Designing a nanobody against a Bacillaceae sporulation protein

The starting design was a 124-residue nanobody that sat with all three binding loops, CDR1 to CDR3, against strands and an adjoining loop of its target, a sporulation protein from Bacillaceae. Every structure and binding outcome described here came from computation rather than experiment.

Target sequence: MFKKCLHLLKIGSTNVDLVLDAYEYKSGELVTGYFEIKGGKLNQKIKRLECDLILKDTNTKKKQGIESATTILMTKTINSSEVTKIPFKYIIPTELQSTSKDFIYLFQTKIIFHDNLRDMDYDEIKICS

Starting design: QVKLEESGGGLVQAGGSLRLSCAASERIILALRMAWFRQAPGAEREFVAVIRTIRGRTYYADSVKGRFTISRDNAKVTVYLQMNNLKREDTAVYFCAVSTDFNEDTGPSDFDYWGQGTQVTVSS

Here is the predicted structure of the unmutated complex.
Amino acid sequence: MFKKCLHLLKIGSTNVDLVLDAYEYKSGELVTGYFEIKGGKLNQKIKRLECDLILKDTNTKKKQGIESATTILMTKTINSSEVTKIPFKYIIPTELQSTSKDFIYLFQTKIIFHDNLRDMDYDEIKICS
Amino acid sequence: QVKLEESGGGLVQAGGSLRLSCAASERIILALRMAWFRQAPGAEREFVAVIRTIRGRTYYADSVKGRFTISRDNAKVTVYLQMNNLKREDTAVYFCAVSTDFNEDTGPSDFDYWGQGTQVTVSS
């Protein structure tokens, strides 16, 4: 129980980061990069990795999911201090408007563990005309 | 306050066609799904058709497949329903609906904005 509470507080927990090859794109362009998963102090079994494209209104701060970029079902245990990289590829929908001062685009990355603990990260991108 | 307004309803003979339109009174930040529902007298509101604004996928109730086509205006929040080969069973008030959620559920509770409806009456 105490070890699960530490993970909820992110003390020594596994984390995830999306690393992109670029951060400015045109609609229809291929996004490439990788997910970097770093083990914490405890071994954790990964259930899945989810990455969604999100729109965020810069005035109200509200976030709206646009679509799932990828979902990866996994059965891997990540060991303490282990680093794992998983390739990421995603084609930006052609229907999206260019980034403006009124809203931004984010990738929301979630890693879900079998004990239902999770970690989350956001990565901003710009869609240019 | 966003409002949706339907138009194009009316009286039509069986086998005929109608085209419904629905427009927003003001901009919705991002409409992800646009749909038509219908309600006959004494019945519950039922799903007719939905279109996703991203990647353009459509889905239809079995009762209207091959006869109805949902489409949208790329430039603004406007959705259309082309209804061909109409049957007496298609008589209902038709409602447009918009969701800002990308899930695939087609229940009335899964849509955020609603029009007031337009009557379609199919006569013999």

Residues are numbered sequentially along each chain, not by an antibody scheme. In the binder's CDR1, L30 rested against target L55 and Q64 and made a backbone hydrogen bond to Q64, while L32 touched target Q64 and I66. In CDR2, I54 met target P93, and R55 formed a salt bridge with target E67. In CDR3, T100 made another backbone hydrogen bond to Q64, and F102 lay along target G65, I66 and E67. All mutations were made in the binder.

1. The first mutant was L32E+R55H. L32 had touched target Q64 and I66, while R55 had paired with target E67, touched P93 and made backbone-mediated hydrogen bonds with I91 and E95. In simulations of the complex, the mutant was predicted to bind less favorably than the starting design. It could not be placed reliably on the target. Putting a charge beside nonpolar I66 and removing the salt bridge were both plausible causes.

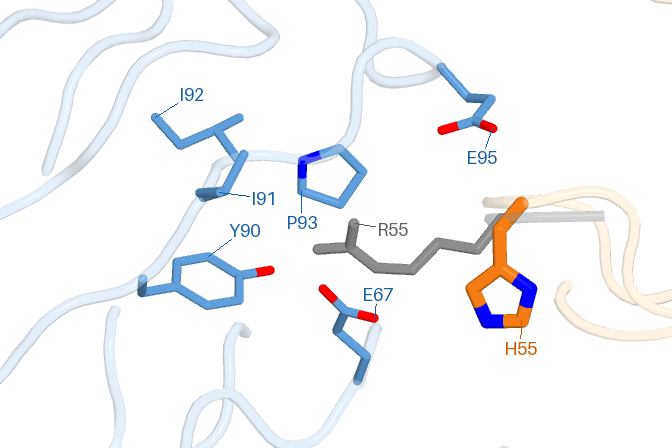
R55H is overlaid on the earlier pose, with the old side chain gray, the new one orange and target residues, including E67, I91, P93 and E95, blue. Only one of the repeated predictions is pictured each time, with dashes for its possible hydrogen bonds; some don't hold up in repeat predictions, and the text doesn't count them.

2. T53K+I54V altered CDR2, where T53 had grazed target E95 and I54 had rested on P93. The pair was predicted to preserve affinity, and the starting design stayed. K53 still only brushed E95, and V54 kept the P93 contact, suggesting that a slightly smaller hydrophobic side chain could serve there.

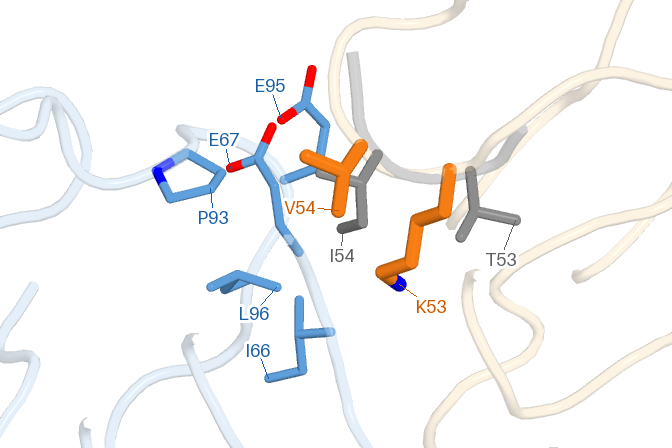
I54V and T53K are shown with target I66, E67, P93, E95 and L96.

3. T53I made a nonpolar residue of the threonine that had skimmed target E95. The model indicated essentially unaltered binding, and the mutation was not kept. I53 was just as marginal a neighbor of E95, so its chemistry probably counted for little.

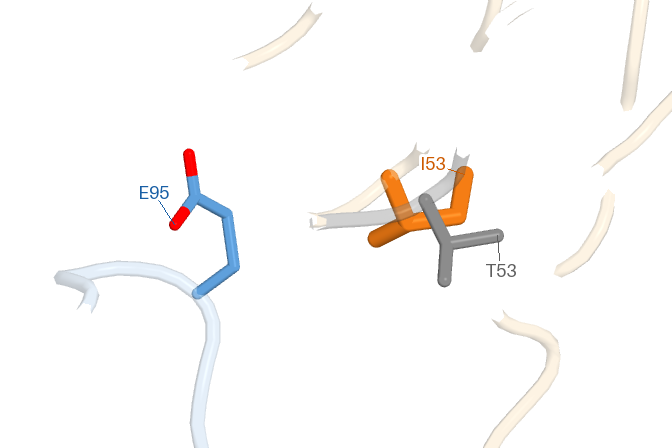
T53I is shown beside target E95.

4. I54G+F102Y removed the side chain that had met target P93 and added a hydroxyl to the ring lying along target G65, I66 and E67. The mutant was computed to bind less favorably than the starting design. No dependable pose emerged. Glycine offers almost no packing surface and loosens a loop, which could explain the loss, although this pair alone could not separate the mutations.

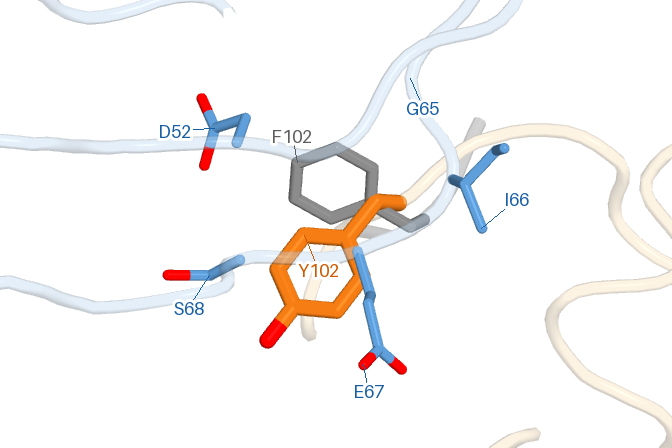
F102Y is shown with target D52 and G65 through S68.

5. T100L changed a CDR3 residue whose contact had been a backbone hydrogen bond to target Q64. It was predicted to enhance affinity and became the best design so far. The hydrogen bond persisted. Elsewhere, binder I29 gained contact with target L55, and binder I54 with target I66 and L96, while binder L30 stopped packing against Q64. Leucine may therefore have acted indirectly, by adjusting how the loops sat.

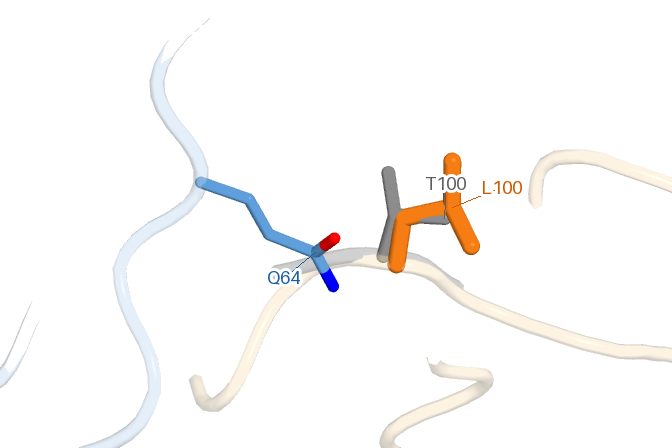
T100L is shown beside target Q64.

6. I29F+T53K was made on top of T100L. In CDR1, I29 had touched target L55, D57 and F103, while T53 had lain at the fringe of target E95. The model showed greatly improved binding, and both mutations were carried forward. F29 lay against target L55, K62, K63 and Q64, K53 settled against E95, and binder R55 lost its P93 contact. An aromatic ring can cover the aliphatic stems of long side chains, and lysine complements glutamate, but neither mutation could be credited alone.

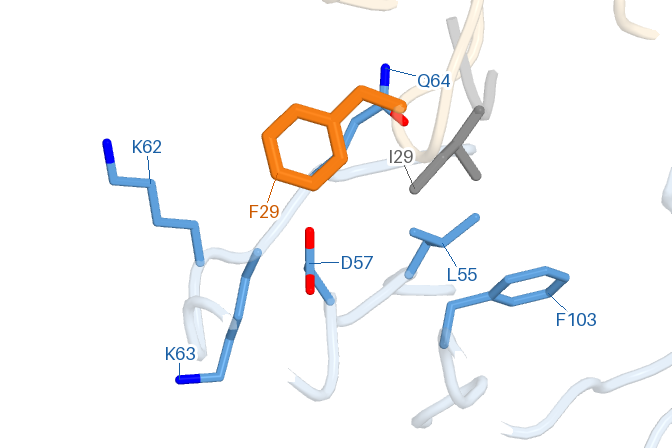
I29F is shown with target L55, D57, K62, K63, Q64 and F103.

7. A31I enlarged a CDR1 residue that had made no lasting contact with the target. In simulations, this mutant was predicted to bind more favorably than the best design so far, and it took that design's place. I31 made no consistent contact either, although binder R55 regained target P93. The contacts did not clearly explain the gain; an effect on loop shape was one possibility.

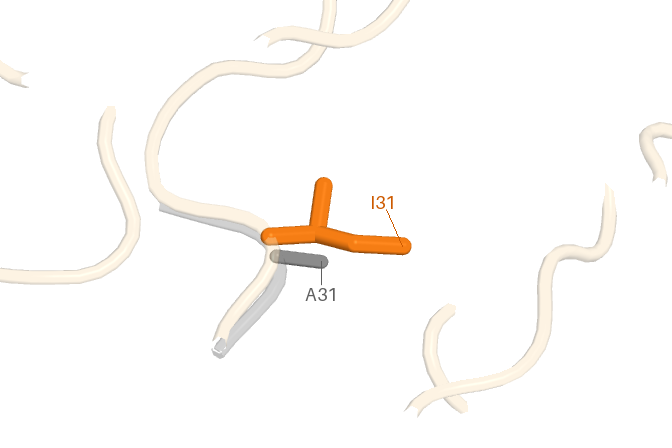
A31I is shown with no target residue near enough to draw.

8. I28P+F102Y changed CDR1 and CDR3 together. I28 had rested against target D57 and F103, and F102 along target G65 through S68. The pair was predicted to reduce affinity sharply. P28 had no stable target contact, and Y102 touched only G65 and I66. Binder F29 left target K62, K63 and Q64 for target D102 and F103, and binder R27 formed a salt bridge with D57. Proline restricts the backbone and may have redirected CDR1.

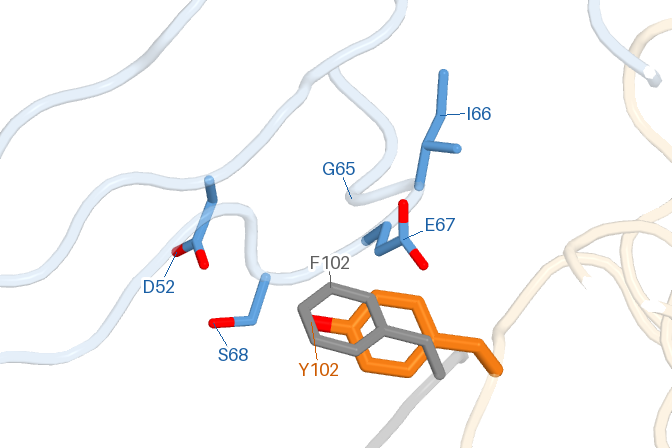
F102Y is shown near target D52, G65, I66, E67 and S68.

9. I28L+R55E reshaped the side chain beside target D57 and F103 and reversed the charge that had paired with target E67. Modelled binding was severely impaired relative to the best design so far. The mutant had no trustworthy pose. A glutamate facing E67 would turn attraction into repulsion, a likely cause, though I28L may have contributed.

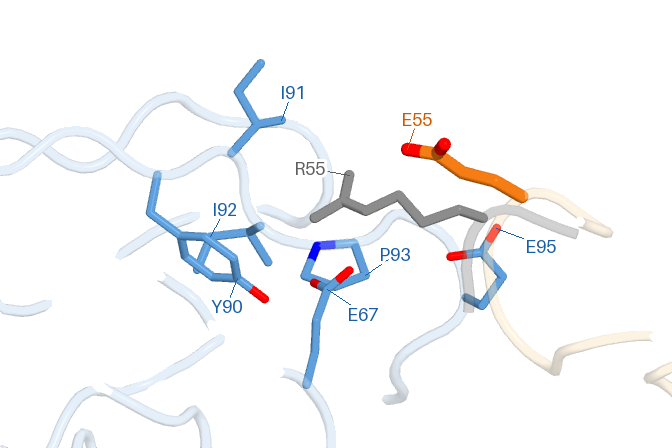
R55E is overlaid on the earlier pose near target E67, I91, P93 and E95.

10. F29P+K53W replaced the ring that had covered target L55 and K62 through Q64, along with a lysine that by then only grazed target E95. From the simulations, it was expected to bind far less favorably than the best design so far. P29 scarcely reached Q64, and W53 merely brushed E95. Binder I28 lost target D57 and F103, and binder L30 lost L55. A new salt bridge from binder R72 to E95 apparently could not offset this loosening of CDR1.

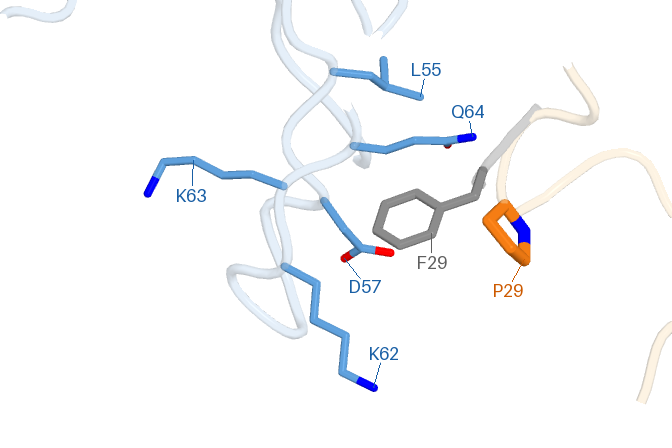
F29P is shown with target L55, D57 and K62 through Q64.

11. F29I restored the original isoleucine in place of the ring against target L55 and K62 through Q64. It was predicted to preserve affinity, and F29 was retained. I29 touched only Q64, while binder I54 gained target E67 and L96. The ring thus seemed dispensable with I31 and K53 present, a caution against attributing the gain in mutant 6 to phenylalanine alone.

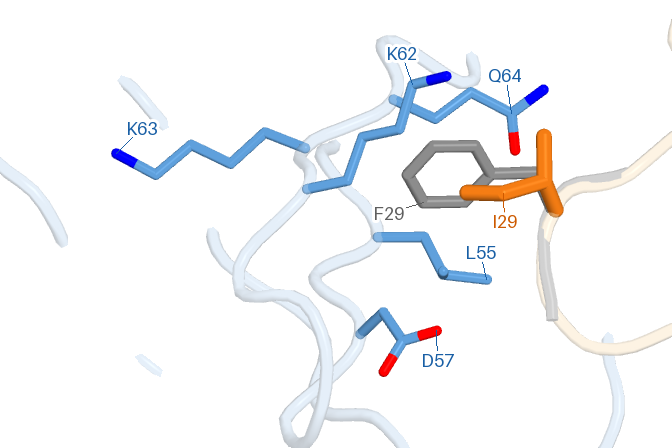
F29I is shown with target L55, D57 and K62 through Q64.

12. I54N+F102L put a polar amide where I54 had met target I66 and P93, and leucine where F102 had followed target G65 through S68. The model reported greatly impaired binding. It found no convincing placement for the mutant. Both mutations reduced hydrophobic surface near I66, so either or both could have been responsible.

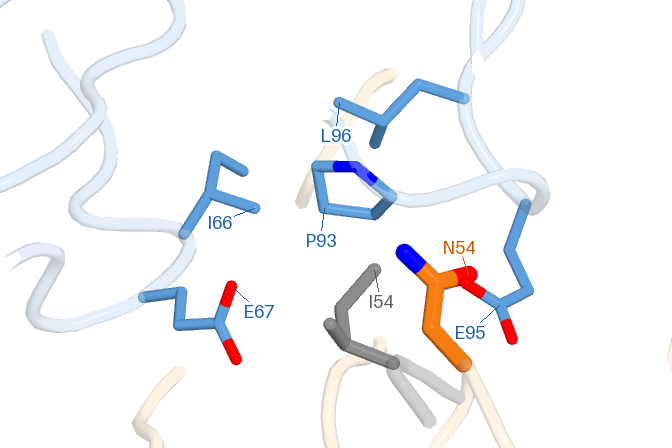
I54N is overlaid on the earlier pose near target I66, E67, P93, E95 and L96.

13. L32R introduced a long, charged side chain where leucine had rested on target I66. The mutant was computed to bind far less favorably than the best design so far. Its position on the target was uncertain, but this single mutation isolated position 32. Arginine was probably too bulky, and too costly to strip of water, for this nonpolar contact.

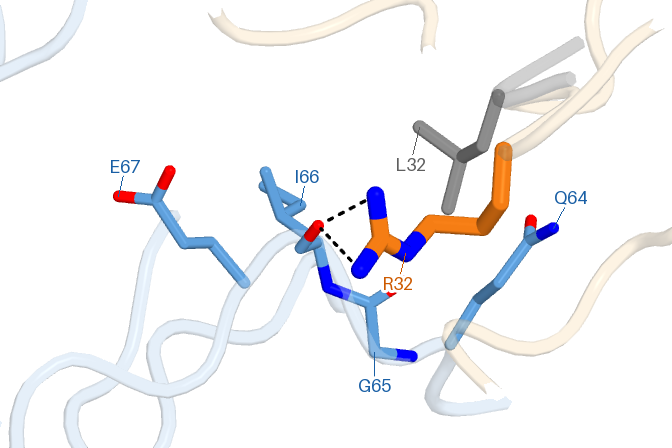
L32R is shown with target Q64, G65, I66 and E67.

14. L32R+L100N combined that substitution beside target I66 with a change to the leucine whose backbone had bonded to target Q64. Compared with the best design so far, it was predicted to reduce affinity greatly. Again no reliable pose formed. L32R alone had been enough for a large loss, so little could be learned about N100 except that it offered no rescue.

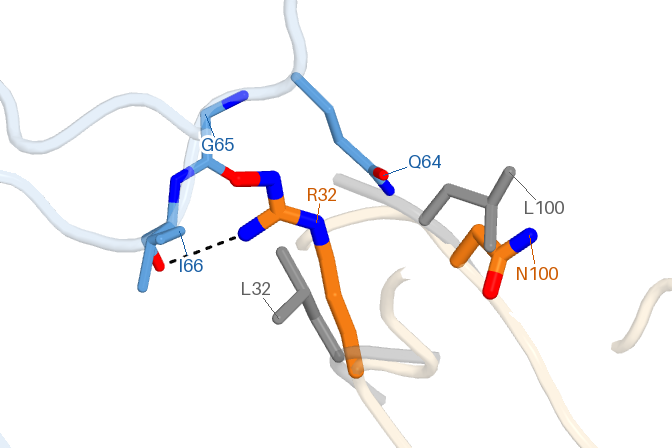
L32R and L100N are shown with target Q64, G65 and I66.

15. F102Y, this time alone, added a hydroxyl to the ring along target G65 through S68. Modelled binding was about unchanged, and F102 stayed. Y102 kept those contacts and added a hydrogen bond to target D52, whose value may have been cancelled by the cost of displacing water. This tolerance suggested that the losses in mutants 4 and 8 involved I54G and I28P, either alone or in combination with tyrosine.

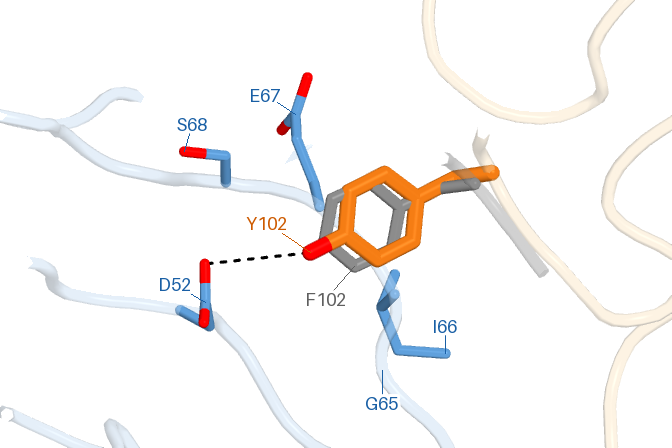
F102Y is shown alongside target D52 and G65 through S68.

16. F29P+K53R replaced the ring on target L55 and K62 through Q64 while keeping a positive charge at the edge of target E95. In simulations, it was predicted to bind far less favorably than the best design so far. P29 hardly met Q64, R53 only skimmed E95, and binder I28 and L30 lost target D57 and L55, respectively. With similar damage beside two very different residues at position 53, distortion of CDR1 by proline was the likeliest cause.

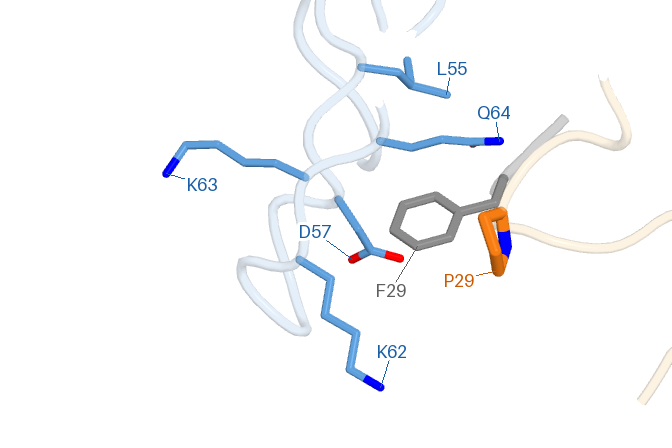
F29P is shown near target L55, D57, K62, K63 and Q64.

17. L32M exchanged the leucine against target I66 for an unbranched hydrophobic residue. It was predicted to reduce affinity and was not kept. M32 still touched I66, so the contacts alone did not explain the loss. Leucine's compact, branched shape may have fitted better than the more flexible methionine.

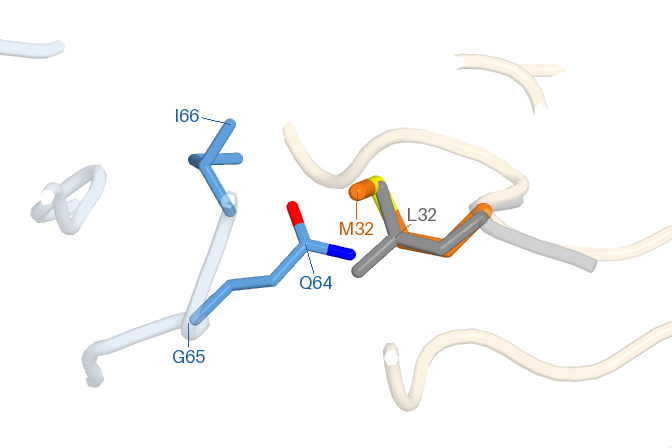
L32M is shown with target Q64, G65 and I66.

The best design overall was mutant 7, which carried I29F+A31I+T53K+T100L. It was predicted to bind far better than the starting design, and its interface was modelled with confidence.

Final design: QVKLEESGGGLVQAGGSLRLSCAASERIFLILRMAWFRQAPGAEREFVAVIRKIRGRTYYADSVKGRFTISRDNAKVTVYLQMNNLKREDTAVYFCAVSLDFNEDTGPSDFDYWGQGTQVTVSS

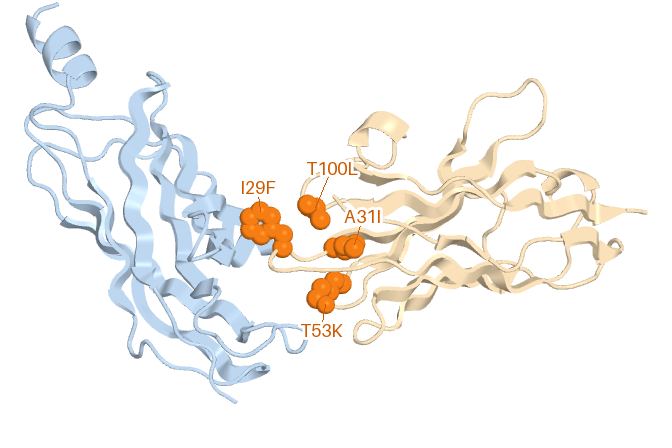
The final complex is shown with the target pale blue, the binder pale orange and the side chains that differ from the start as orange spheres.

For this target, the predictions favored a largely hydrophobic binder surface over target L55, the K62 to S68 strand and P93, with backbone hydrogen bonds from binder L30 and L100 to target Q64. Binder position 32 did best with leucine against target I66. Position 54 suited isoleucine or valine beside target P93, and position 102 suited phenylalanine or tyrosine along the strand. Arginine at 55, paired with target E67, and isoleucine at 28, against target D57 and F103, appeared worth keeping, though neither was mutated alone.

Position 29 accepted phenylalanine or isoleucine, and position 53 tolerated varied chemistry. Leucine at 100 and isoleucine at 31 improved predicted binding without making new target contacts themselves. The predictions argued against charge or even methionine at 32 and, on the evidence of paired mutations, against proline at 28 or 29, glycine or asparagine at 54, replacing R55, and giving up the aromatic ring at 102.